Side-chain changes in a nanobody against a DjlA domain protein

The target was a co-chaperone DjlA N-terminal domain-containing protein from Myxococcota. Its site was largely helical, mixing nonpolar residues such as Leu33, Phe37, Leu72 and Leu123 with polar ones such as Arg71, Gln75, His76 and Arg119. All structures and binding effects were computed, and none was tested experimentally.

Target sequence: MHEQDKAILQSLVSVAWADGAFEQREREMLEALIESFGASEEDAVEIRTYADKERTLEDIPLTELSADDRRLLIQHAVVLSWVDGVQHEKEIQFLERLREQLNIPEDEAKSLIEVANHRAKNLLKLLEEEAAKE

Starting nanobody: QVQLVESGGGLVQPGGSLRLSCVDSRSLSALIDRNWYRQAPGKERELVAALLLFNLTNYADSVKGRFTISRDNAKNTVYLQMRDLKPEDTAVYYCNLEGFAFESEPPWGQGTQVTVSS

In silico complex, binder last:
């Protein structure tokens, strides 16, 4: 796994912890991402170990994230905010804190979040369709 | 920084099969939806298949049941398996990213030509 990719996964773990709880759903999501990145077993163990400790937004390794990495991070935080099928006001307030931490301009972040919200709703619709088949 | 390279096109008879490949220069594709598009001469580019987060898939109605998108994580490659090909599938096929804004738009590759004729 590329070091920059590892930094992104660790940052997503920190976002998930800071957004409320790191529960079974978030852990299943993390495992799917580890697999999708093609992580070695060594890297996978490192990411899981990182996730076993409570994290905050201050744990995000900002110096290891490019401008594009930070934009990907906030967009995936939007997806996480829809994890129970509804985006609550507390998740919206959390995304503003994350924007500030990542130093993303407000106008750009608004555009990124709008695109990510549309995609999150589409993902939820597809997940519901898959569940209905069973 | 992300560079996507398409390959696997060719000339096939109706009813034939092809597998297209999209190779990513980095593993970031795990966080970014990887989509197949096609453009026939004189037509607009259209979405054919999407590989979404959690390996969810979405297909254009015209290809459902015939085309399959998949991923090989070890090779940083996304495939489009095309079966029961028809003349209307003739197009240049492109792999690109959709649904996540970058600071700069990722460039379109040159694509791979698929031609279905007897």
């Amino acid at each position: 796994m590329h070091e920059q990719d590892k930094a992104i996964l660790q940052s997503l773990v920190s976002v998930a912890w800071a957004d409320g709880a790191f529960e079974q759903r978030e852990r299943e999501m993390l495992e799917a991402l580890i697999e999708s990145f093609g992580a070695s077993e060594e890297d996978a163990v490192e990411i899981r170990t990182y996730a076993d400790k409570e994290r905050t937004l201050e744990d995000i390794p900002l110096t290891e994230l490019s401008a594009d990495d930070r934009r990907l991070l906030i967009q995936h935080a939007v997806v996480l905010s829809w994890v129970d099928g509804v985006q609550h006001e507390k998740e919206i307030q959390f995304l503003e804190r994350l924007r500030e931490q990542l130093n993303i301009p407000e106008d750009e972040a608004k555009s990124l979040i709008e695109v990510a919200n549309h995609r999150a709703k589409n993902l939820l619709k597809l997940l519901e369709e898959e569940a209905a088949k069973e | 920084q992300v560079q996507l390279v398409e390959s696997g096109g060719g000339l096939v008879q109706p009813g034939g099969s092809l597998r297209l490949s999209c190779v990513d220069s980095r593993s970031l594709s795990a966080l970014i939806d990887r989509n197949w598009y096609r453009q026939a001469p004189g037509k607009e580019r259209e979405l054919v298949a999407a590989l979404l987060l959690f390996n969810l898939t979405n297909y254009a109605d015209s290809v459902k049941g015939r085309f399959t998108i998949s991923r090989d994580n070890a090779k940083n490659t996304v495939y489009l398996q095309m079966r029961d090909l028809k003349p209307e599938d003739t197009a240049v096929y492109y792999c690109n990213l959709e649904g996540f804004a970058f600071e700069s738009e990722p460039p379109w590759g040159q694509g791979t030509q698929v031609t279905v004729s007897s």

Each mutant was made from and compared with the current lead, initially the starting nanobody. Changes lay in the binder's three recognition loops, CDR1 to CDR3. In every contact described, the residue making the contact is the binder's and its partners are the target's.

1. S27L, L52E and F102K altered all three loops. Ser27 had grazed target Asp5 and Phe37, Leu52 had rested on Leu123, and Phe102 on Asp68. What the changes did was reduce predicted binding. The mutant could not be placed reliably, though a carboxylate beside nonpolar target Leu123 was a plausible liability.

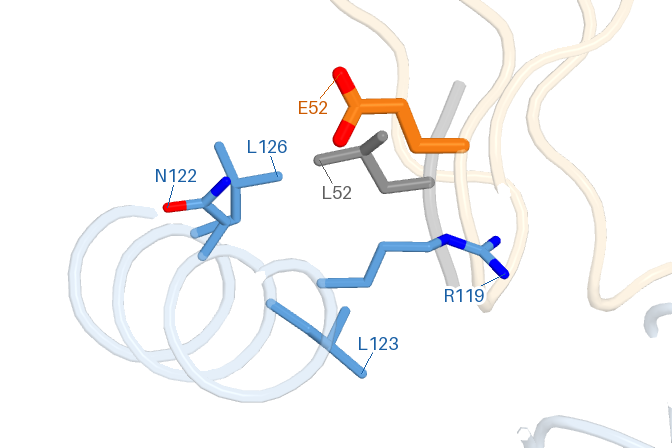
L52E near target Arg119, Asn122, Leu123 and Leu126, with the old side chain gray, the new one orange and target residues blue. These views use one predicted model apiece and draw its polar contacts as dashes; the text goes by what most predictions agree on, which may be fewer bonds.

2. D33I replaced the CDR1 aspartate that formed a salt bridge with target Arg119, and L53F enlarged a CDR2 leucine lying against Leu123. The pair rendered the binder far less potent in predicted binding. No dependable pose emerged. Loss of the charge pair, crowding by the ring, or both could have been responsible.

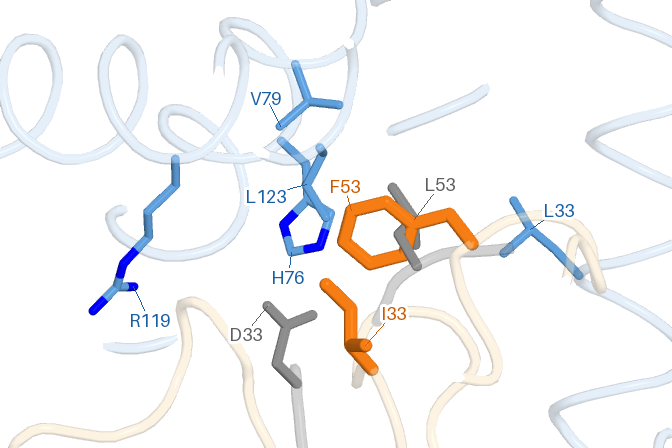
L53F and D33I with target Leu33, His76, Val79, Arg119 and Leu123.

3. L28I and D33Q changed CDR1, where Leu28 had lightly touched target Asp5, Ile8, Asp69 and Leu72, and Asp33 had paired with Arg119. Together they pushed predicted binding downward. The bound geometry was uncertain, but glutamine, although polar, lacks the charge needed for a salt bridge.

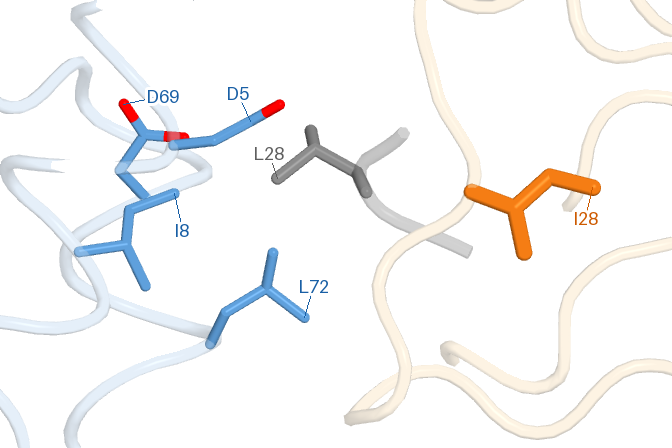
L28I overlaid on the earlier design's pose, near target Asp5, Ile8, Asp69 and Leu72.

4. F102Y added a hydroxyl to a CDR3 ring that lay against target Asp68. Its effect was to leave predicted binding about as it was, and it was not kept. Tyr102 only brushed Asp68, while binder Ser27 gained a hydrogen bond to His2. The original ring contact may have contributed little.

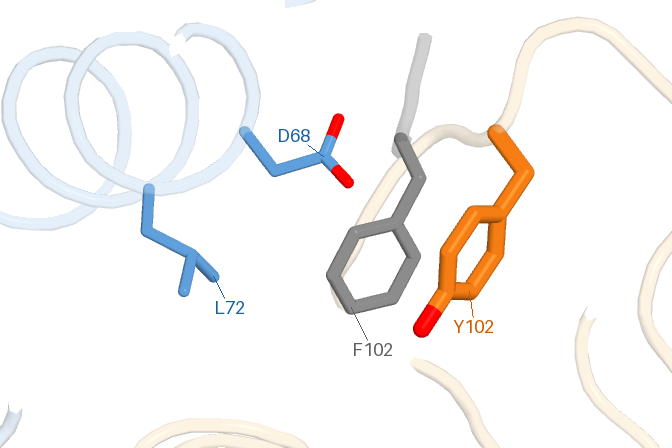
F102Y with target Asp68 and Leu72.

5. G99F put an aromatic side chain on a CDR3 glycine that had scarcely reached target Gln75, Val115 and Arg119. The change rendered the binder more potent in the prediction, and this mutant became the current lead. Phe99 packed against Val115 and Arg119, probably covering surface that glycine had left open. Elsewhere, binder Ser29 gained a hydrogen bond to Asp5, and Phe100 lost its packing against Leu72.

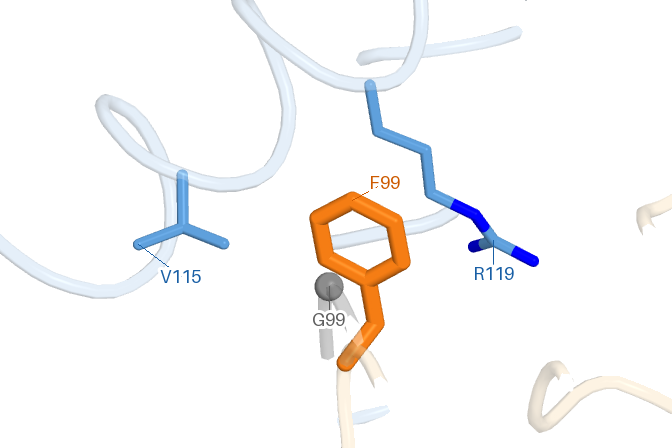
G99F with target Val115 and Arg119.

6. D33Q, L52Y and N55D replaced the partners of target Arg119 and Leu123, along with a CDR2 asparagine that skimmed Ser36. The set drove predicted binding sharply downward. Without a reliable pose the cause remained open, although the salt bridge was again ruled out by the loss of charge.

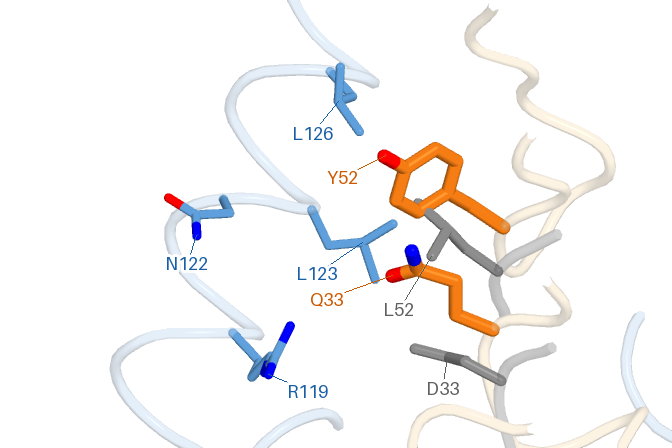
L52Y and D33Q with target Arg119, Asn122, Leu123 and Leu126.

7. F54L shrank a CDR2 residue that covered target Met29, Ala32 and Leu33. What this did, essentially, was leave expected binding unchanged, and the current lead stood. Leu54 retained packing only with Ala32, suggesting that a smaller nonpolar group sufficed here.

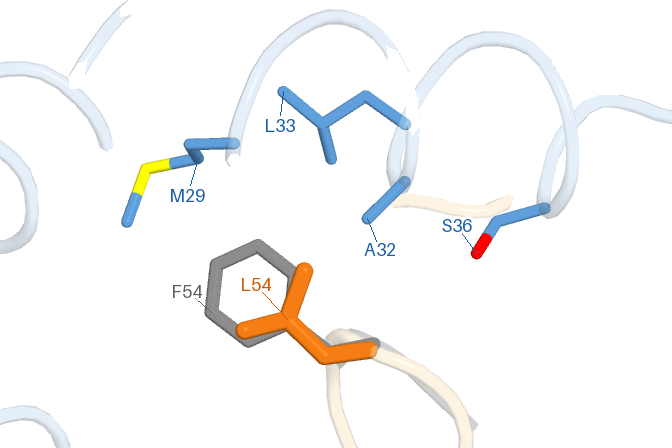
F54L with target Met29, Ala32, Leu33 and Ser36.

8. D33Q was combined with L53I. Asp33 had bridged to target Arg119, and Leu53 had nestled among Leu33, His76 and Leu123. The binder was rendered much less potent in modelled binding, and its placement was unresolved. The missing charge was again suspect, but the different branching of isoleucine could also have mattered.

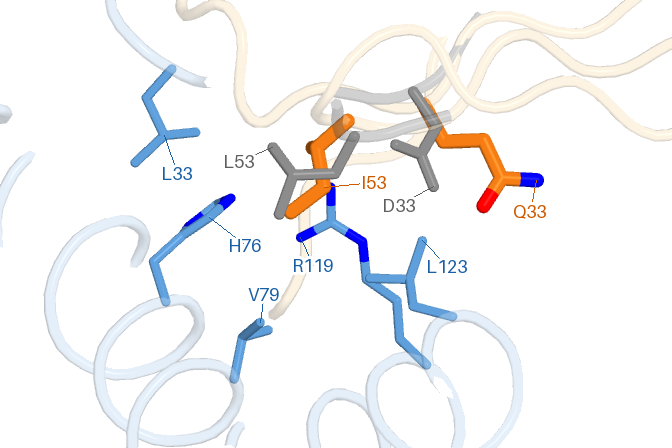
L53I and D33Q overlaid on the earlier design's pose, near target Leu33, His76, Arg119 and Leu123.

9. F54N and F99L exchanged the rings that contacted target Met29, Ala32 and Leu33 from CDR2, and Val115 and Arg119 from CDR3. They pushed predicted binding far lower, with no trustworthy pose. Since leucine had been tolerated at binder position 54, the polarity of asparagine may have suited that nonpolar patch poorly, though the effect of F99L could not be separated.

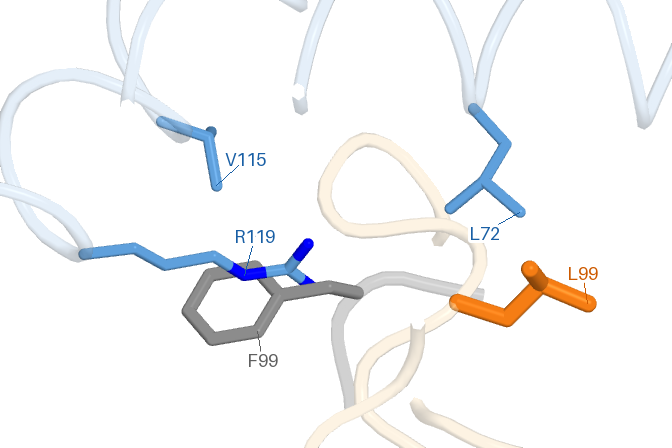
F99L with target Leu72, Val115 and Arg119.

10. D33F, L52Q and F102L altered residues that had, respectively, paired with target Arg119, leaned on Leu123 and grazed Arg71. Their effect was to reduce predicted binding greatly. New contacts could not be assigned. A nonpolar ring facing a charge and an amide facing a leucine were both plausible mismatches.

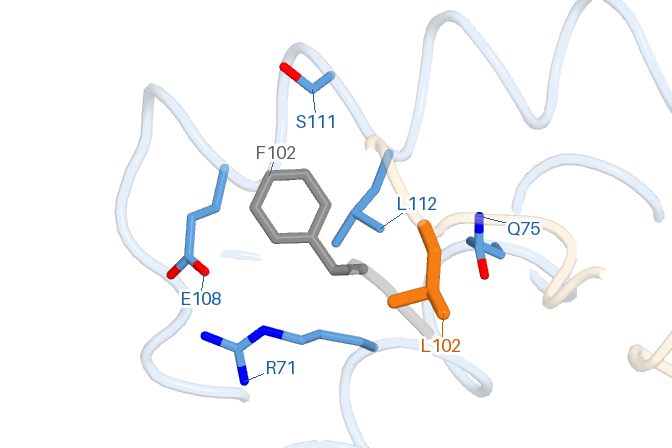
F102L overlaid on the earlier design's pose, near target Arg71, Gln75, Glu108, Ser111 and Leu112.

11. L31R introduced a charge into CDR1, where Leu31 had sat among target Ile8, Phe37 and His76 and made backbone hydrogen bonds to His76 and Arg119. It rendered the binder less potent by prediction. Arg31 kept much of the packing and formed salt bridges with Asp5 and Asp69, while binder Ser27 and Phe54 also gained contacts. However, the backbone bond to Arg119 disappeared, and binder Phe99 lost its packing with Val115 and Arg119. The new charge pairs apparently did not repay those losses or the cost of placing arginine among nonpolar groups.

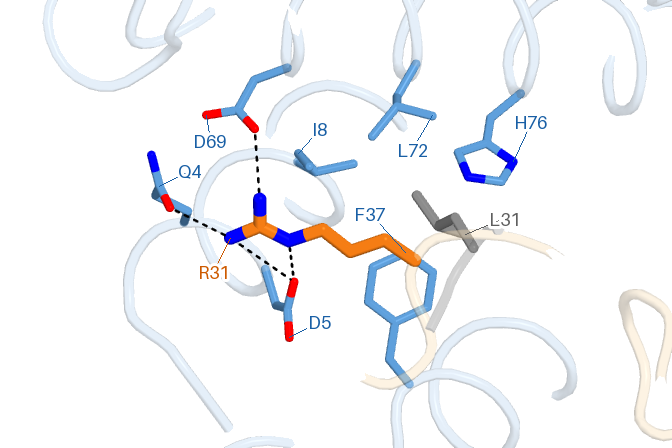
L31R with target Asp5, Ile8, Phe37, Asp69, Leu72 and His76.

12. S29I, L56M and A101V changed a residue in each loop. Ser29 had hydrogen-bonded to target Asp5, Leu56 had touched Leu127, and Ala101 had touched Leu72. Overall, they sent predicted binding steeply downward. Isoleucine lacks the hydroxyl of serine, but no reliable structure was available to explain the decline.

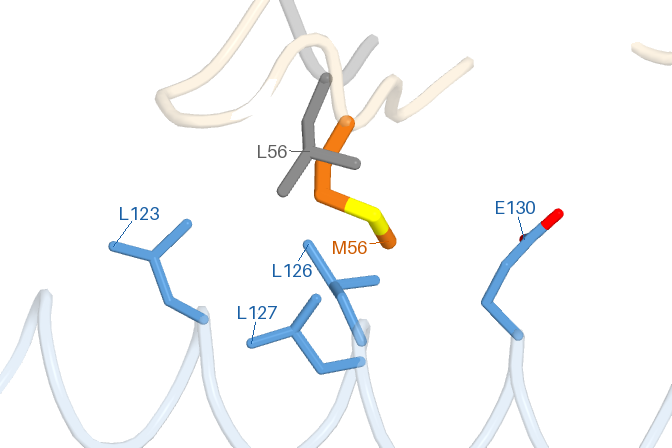
L56M with target Leu123, Leu126, Leu127 and Glu130.

13. L53T and F102L replaced the leucine lying against target Leu33, His76 and Leu123 and the phenylalanine just reaching Arg71. What they did was boost predicted binding, and both entered the current lead. Thr53 hydrogen-bonded to His76 while still packing with it and Leu123, whereas Leu102 merely brushed Asp68. Binder Ala30, Leu31 and Phe54 gained packing with Ser36, Leu12 and His76, respectively, although Ser29 and the Leu31 backbone lost hydrogen bonds. A small polar partner for the histidine was a likely benefit, but neither change was tested alone.

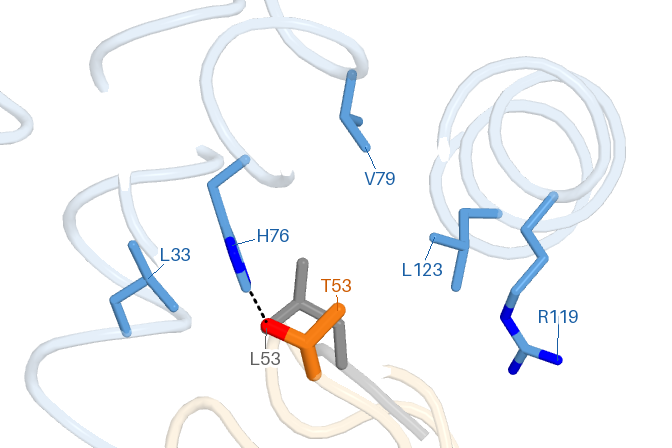
L53T with target Leu33, His76, Val79, Arg119 and Leu123.

14. A30P, F100Y and A101D were made together. Ala30 had rested on target Ser36 and Phe37, Phe100 had skimmed Leu72, and Ala101 had contacted Arg71. They rendered the binder more potent in the model and were carried forward. Pro30 preserved the alanine's contacts, Tyr100 made a backbone hydrogen bond to Gln75 and lay against Val115 and Arg119, and Asp101 hydrogen-bonded to Ser111 and touched Val115. Binder Asn55, Leu56 and Leu102 gained packing, while Phe99 lost that with Arg119. A stiffer CDR1 and a reseated CDR3 may both have helped.

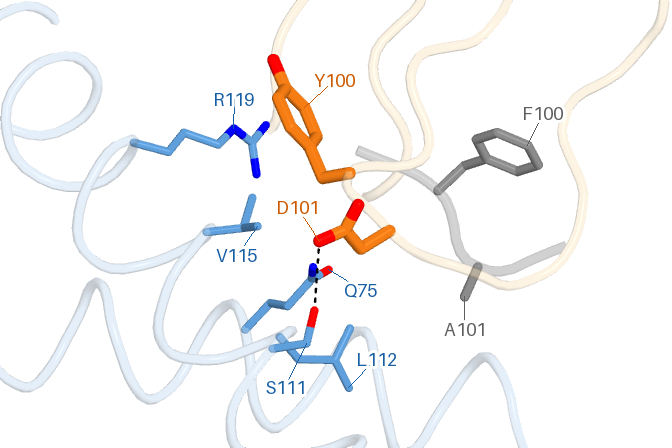
F100Y and A101D near target Gln75, Ser111, Val115 and Arg119, with the old binder overlaid on the new pose.

15. P30A, T53L and L102Y replaced the proline on target Ser36 and Phe37, the threonine bonded to His76, and the leucine on Arg71 and Leu72. They pushed predicted binding strongly downward. Ala30 kept Phe37 and made a backbone hydrogen bond to Asp5, and Tyr102 moved to Leu112 and Val115. Leu53 regained Leu33 but lacked the bond to His76, while binder Phe54 lost His76 and Val79 and Leu56 lost Leu123. The bulkier residue at position 53 may have unsettled its CDR2 neighbours.

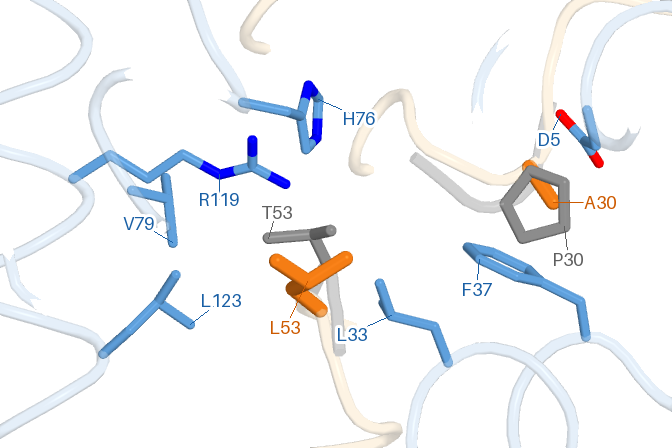
T53L and P30A with target Asp5, Leu33, Phe37, His76 and Leu123.

16. Y100N, L102P and E103D all lay in CDR3. Tyr100 had engaged target Gln75, Val115 and Arg119, Leu102 had touched Arg71 and Leu72, and Glu103 had sat near the like-charged Glu108. Their effect was to raise predicted binding, making this mutant the current lead. Asn100 kept the Gln75 backbone bond and Arg119 packing, and Pro102 settled on Ser111 and Val115. Asp103, still near Glu108, formed a salt bridge with Arg71, as did Asp101, which gave up its bond to Ser111. Binder Phe99 gained a backbone hydrogen bond to Gln75, and framework Asn73 bonded to the Phe37 backbone. Proline may have shaped the loop so that its acids faced the arginine.

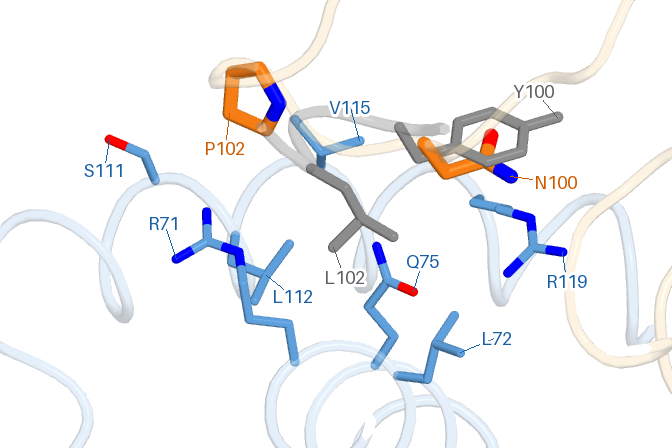
Y100N and L102P with target Arg71, Gln75, Ser111, Val115 and Arg119.

17. T53L, N55G and N100Y changed the threonine on target His76 and Leu123, the asparagine on Ser36, and the asparagine on Gln75 and Arg119. They rendered the binder far less potent in predicted binding. Leu53 again traded the His76 hydrogen bond for Leu33 packing, Gly55 hardly reached Ser36, and binder Phe54 lost His76. Tyr100 hydrogen-bonded to Arg119 and the Leu31 backbone to His76, but these gains seemingly could not offset the losses, which included the backbone bonds linking CDR3 to Gln75 and Asn73 to Phe37.

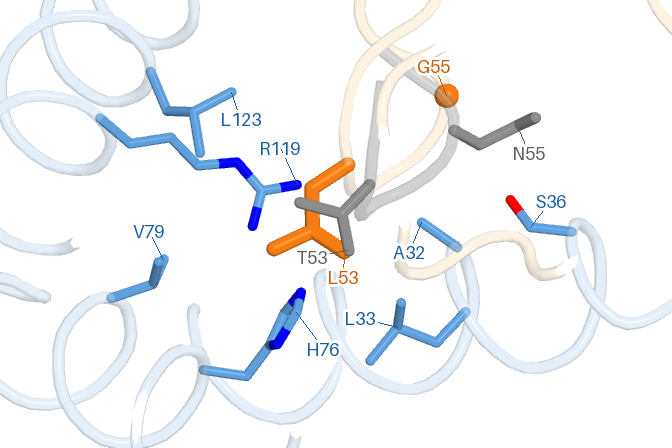
T53L and N55G with target Leu33, Ser36, His76 and Leu123.

18. T53L, D101Y and P102L replaced the hydrogen-bond partner of target His76, the aspartate on Arg71 and Leu112, and the proline on Ser111 and Val115. Together they drove predicted binding far downward. Leu53 packed without the hydrogen bond, Tyr101 lay on Asp68, Arg71 and Leu72 without a salt bridge, and Leu102 found no stable partner. Binder Leu31 regained backbone bonds, but Phe54 shifted from His76 and Val79 to Ala32, and Phe99 lost its bond to Gln75. Added bulk appeared a poor substitute for matched polar contacts.

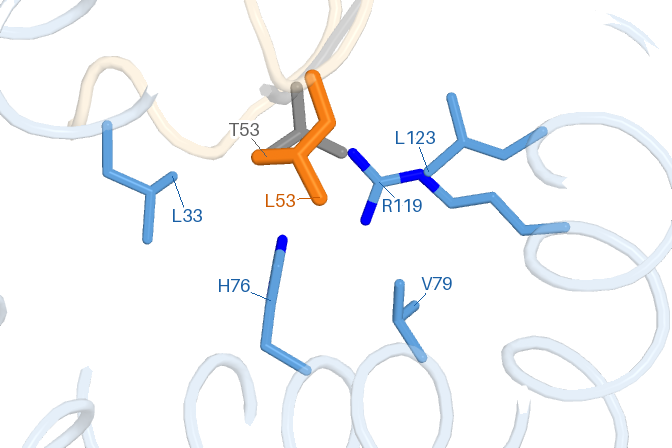
T53L with target Leu33, His76, Val79, Arg119 and Leu123.

Mutant 16 was the best design, with a confidently modelled interface and far better predicted binding than the start. It carried A30P, L53T, G99F, F100N, A101D, F102P and E103D.

Final sequence: QVQLVESGGGLVQPGGSLRLSCVDSRSLSPLIDRNWYRQAPGKERELVAALLTFNLTNYADSVKGRFTISRDNAKNTVYLQMRDLKPEDTAVYYCNLEFNDPDSEPPWGQGTQVTVSS

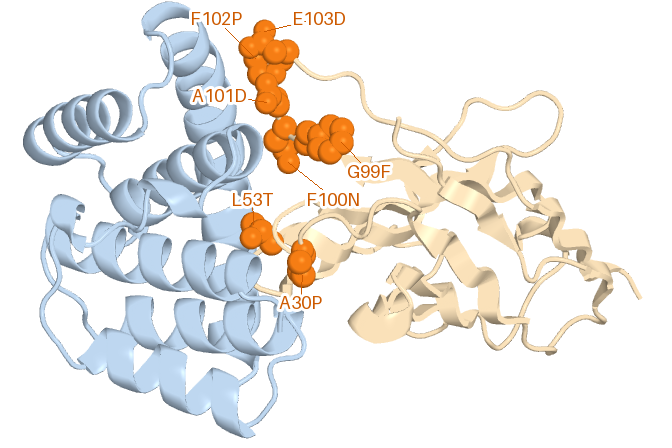
The final complex, with the target pale blue, the binder pale orange and side chains differing from the start as orange spheres.

The predictions favored a binder with nonpolar packing around a few well-placed polar groups. Pro30, Leu31 and Ile32 covered the target patch around Phe37 and Leu72, Leu52 and Leu56 met Leu123, Leu126 and Leu127, and Phe54 lay on Met29, Leu33, His76 and Val79. Leucine had also been tolerated at position 54. Phenylalanine at 99 was the only gain shown by a single change, although its final contact was through the backbone.

The favored polar groups were an acid at binder position 33 for target Arg119, threonine at 53 for His76, and acids flanking Pro102 for Arg71, with backbone bonds from positions 99 and 100 to Gln75. These preferences were inferred from combined changes. The predictions argued against arginine at 31 and, with the same caution about combinations, against removing the charge at 33, restoring leucine at 53, or putting polar side chains at 52 or 54.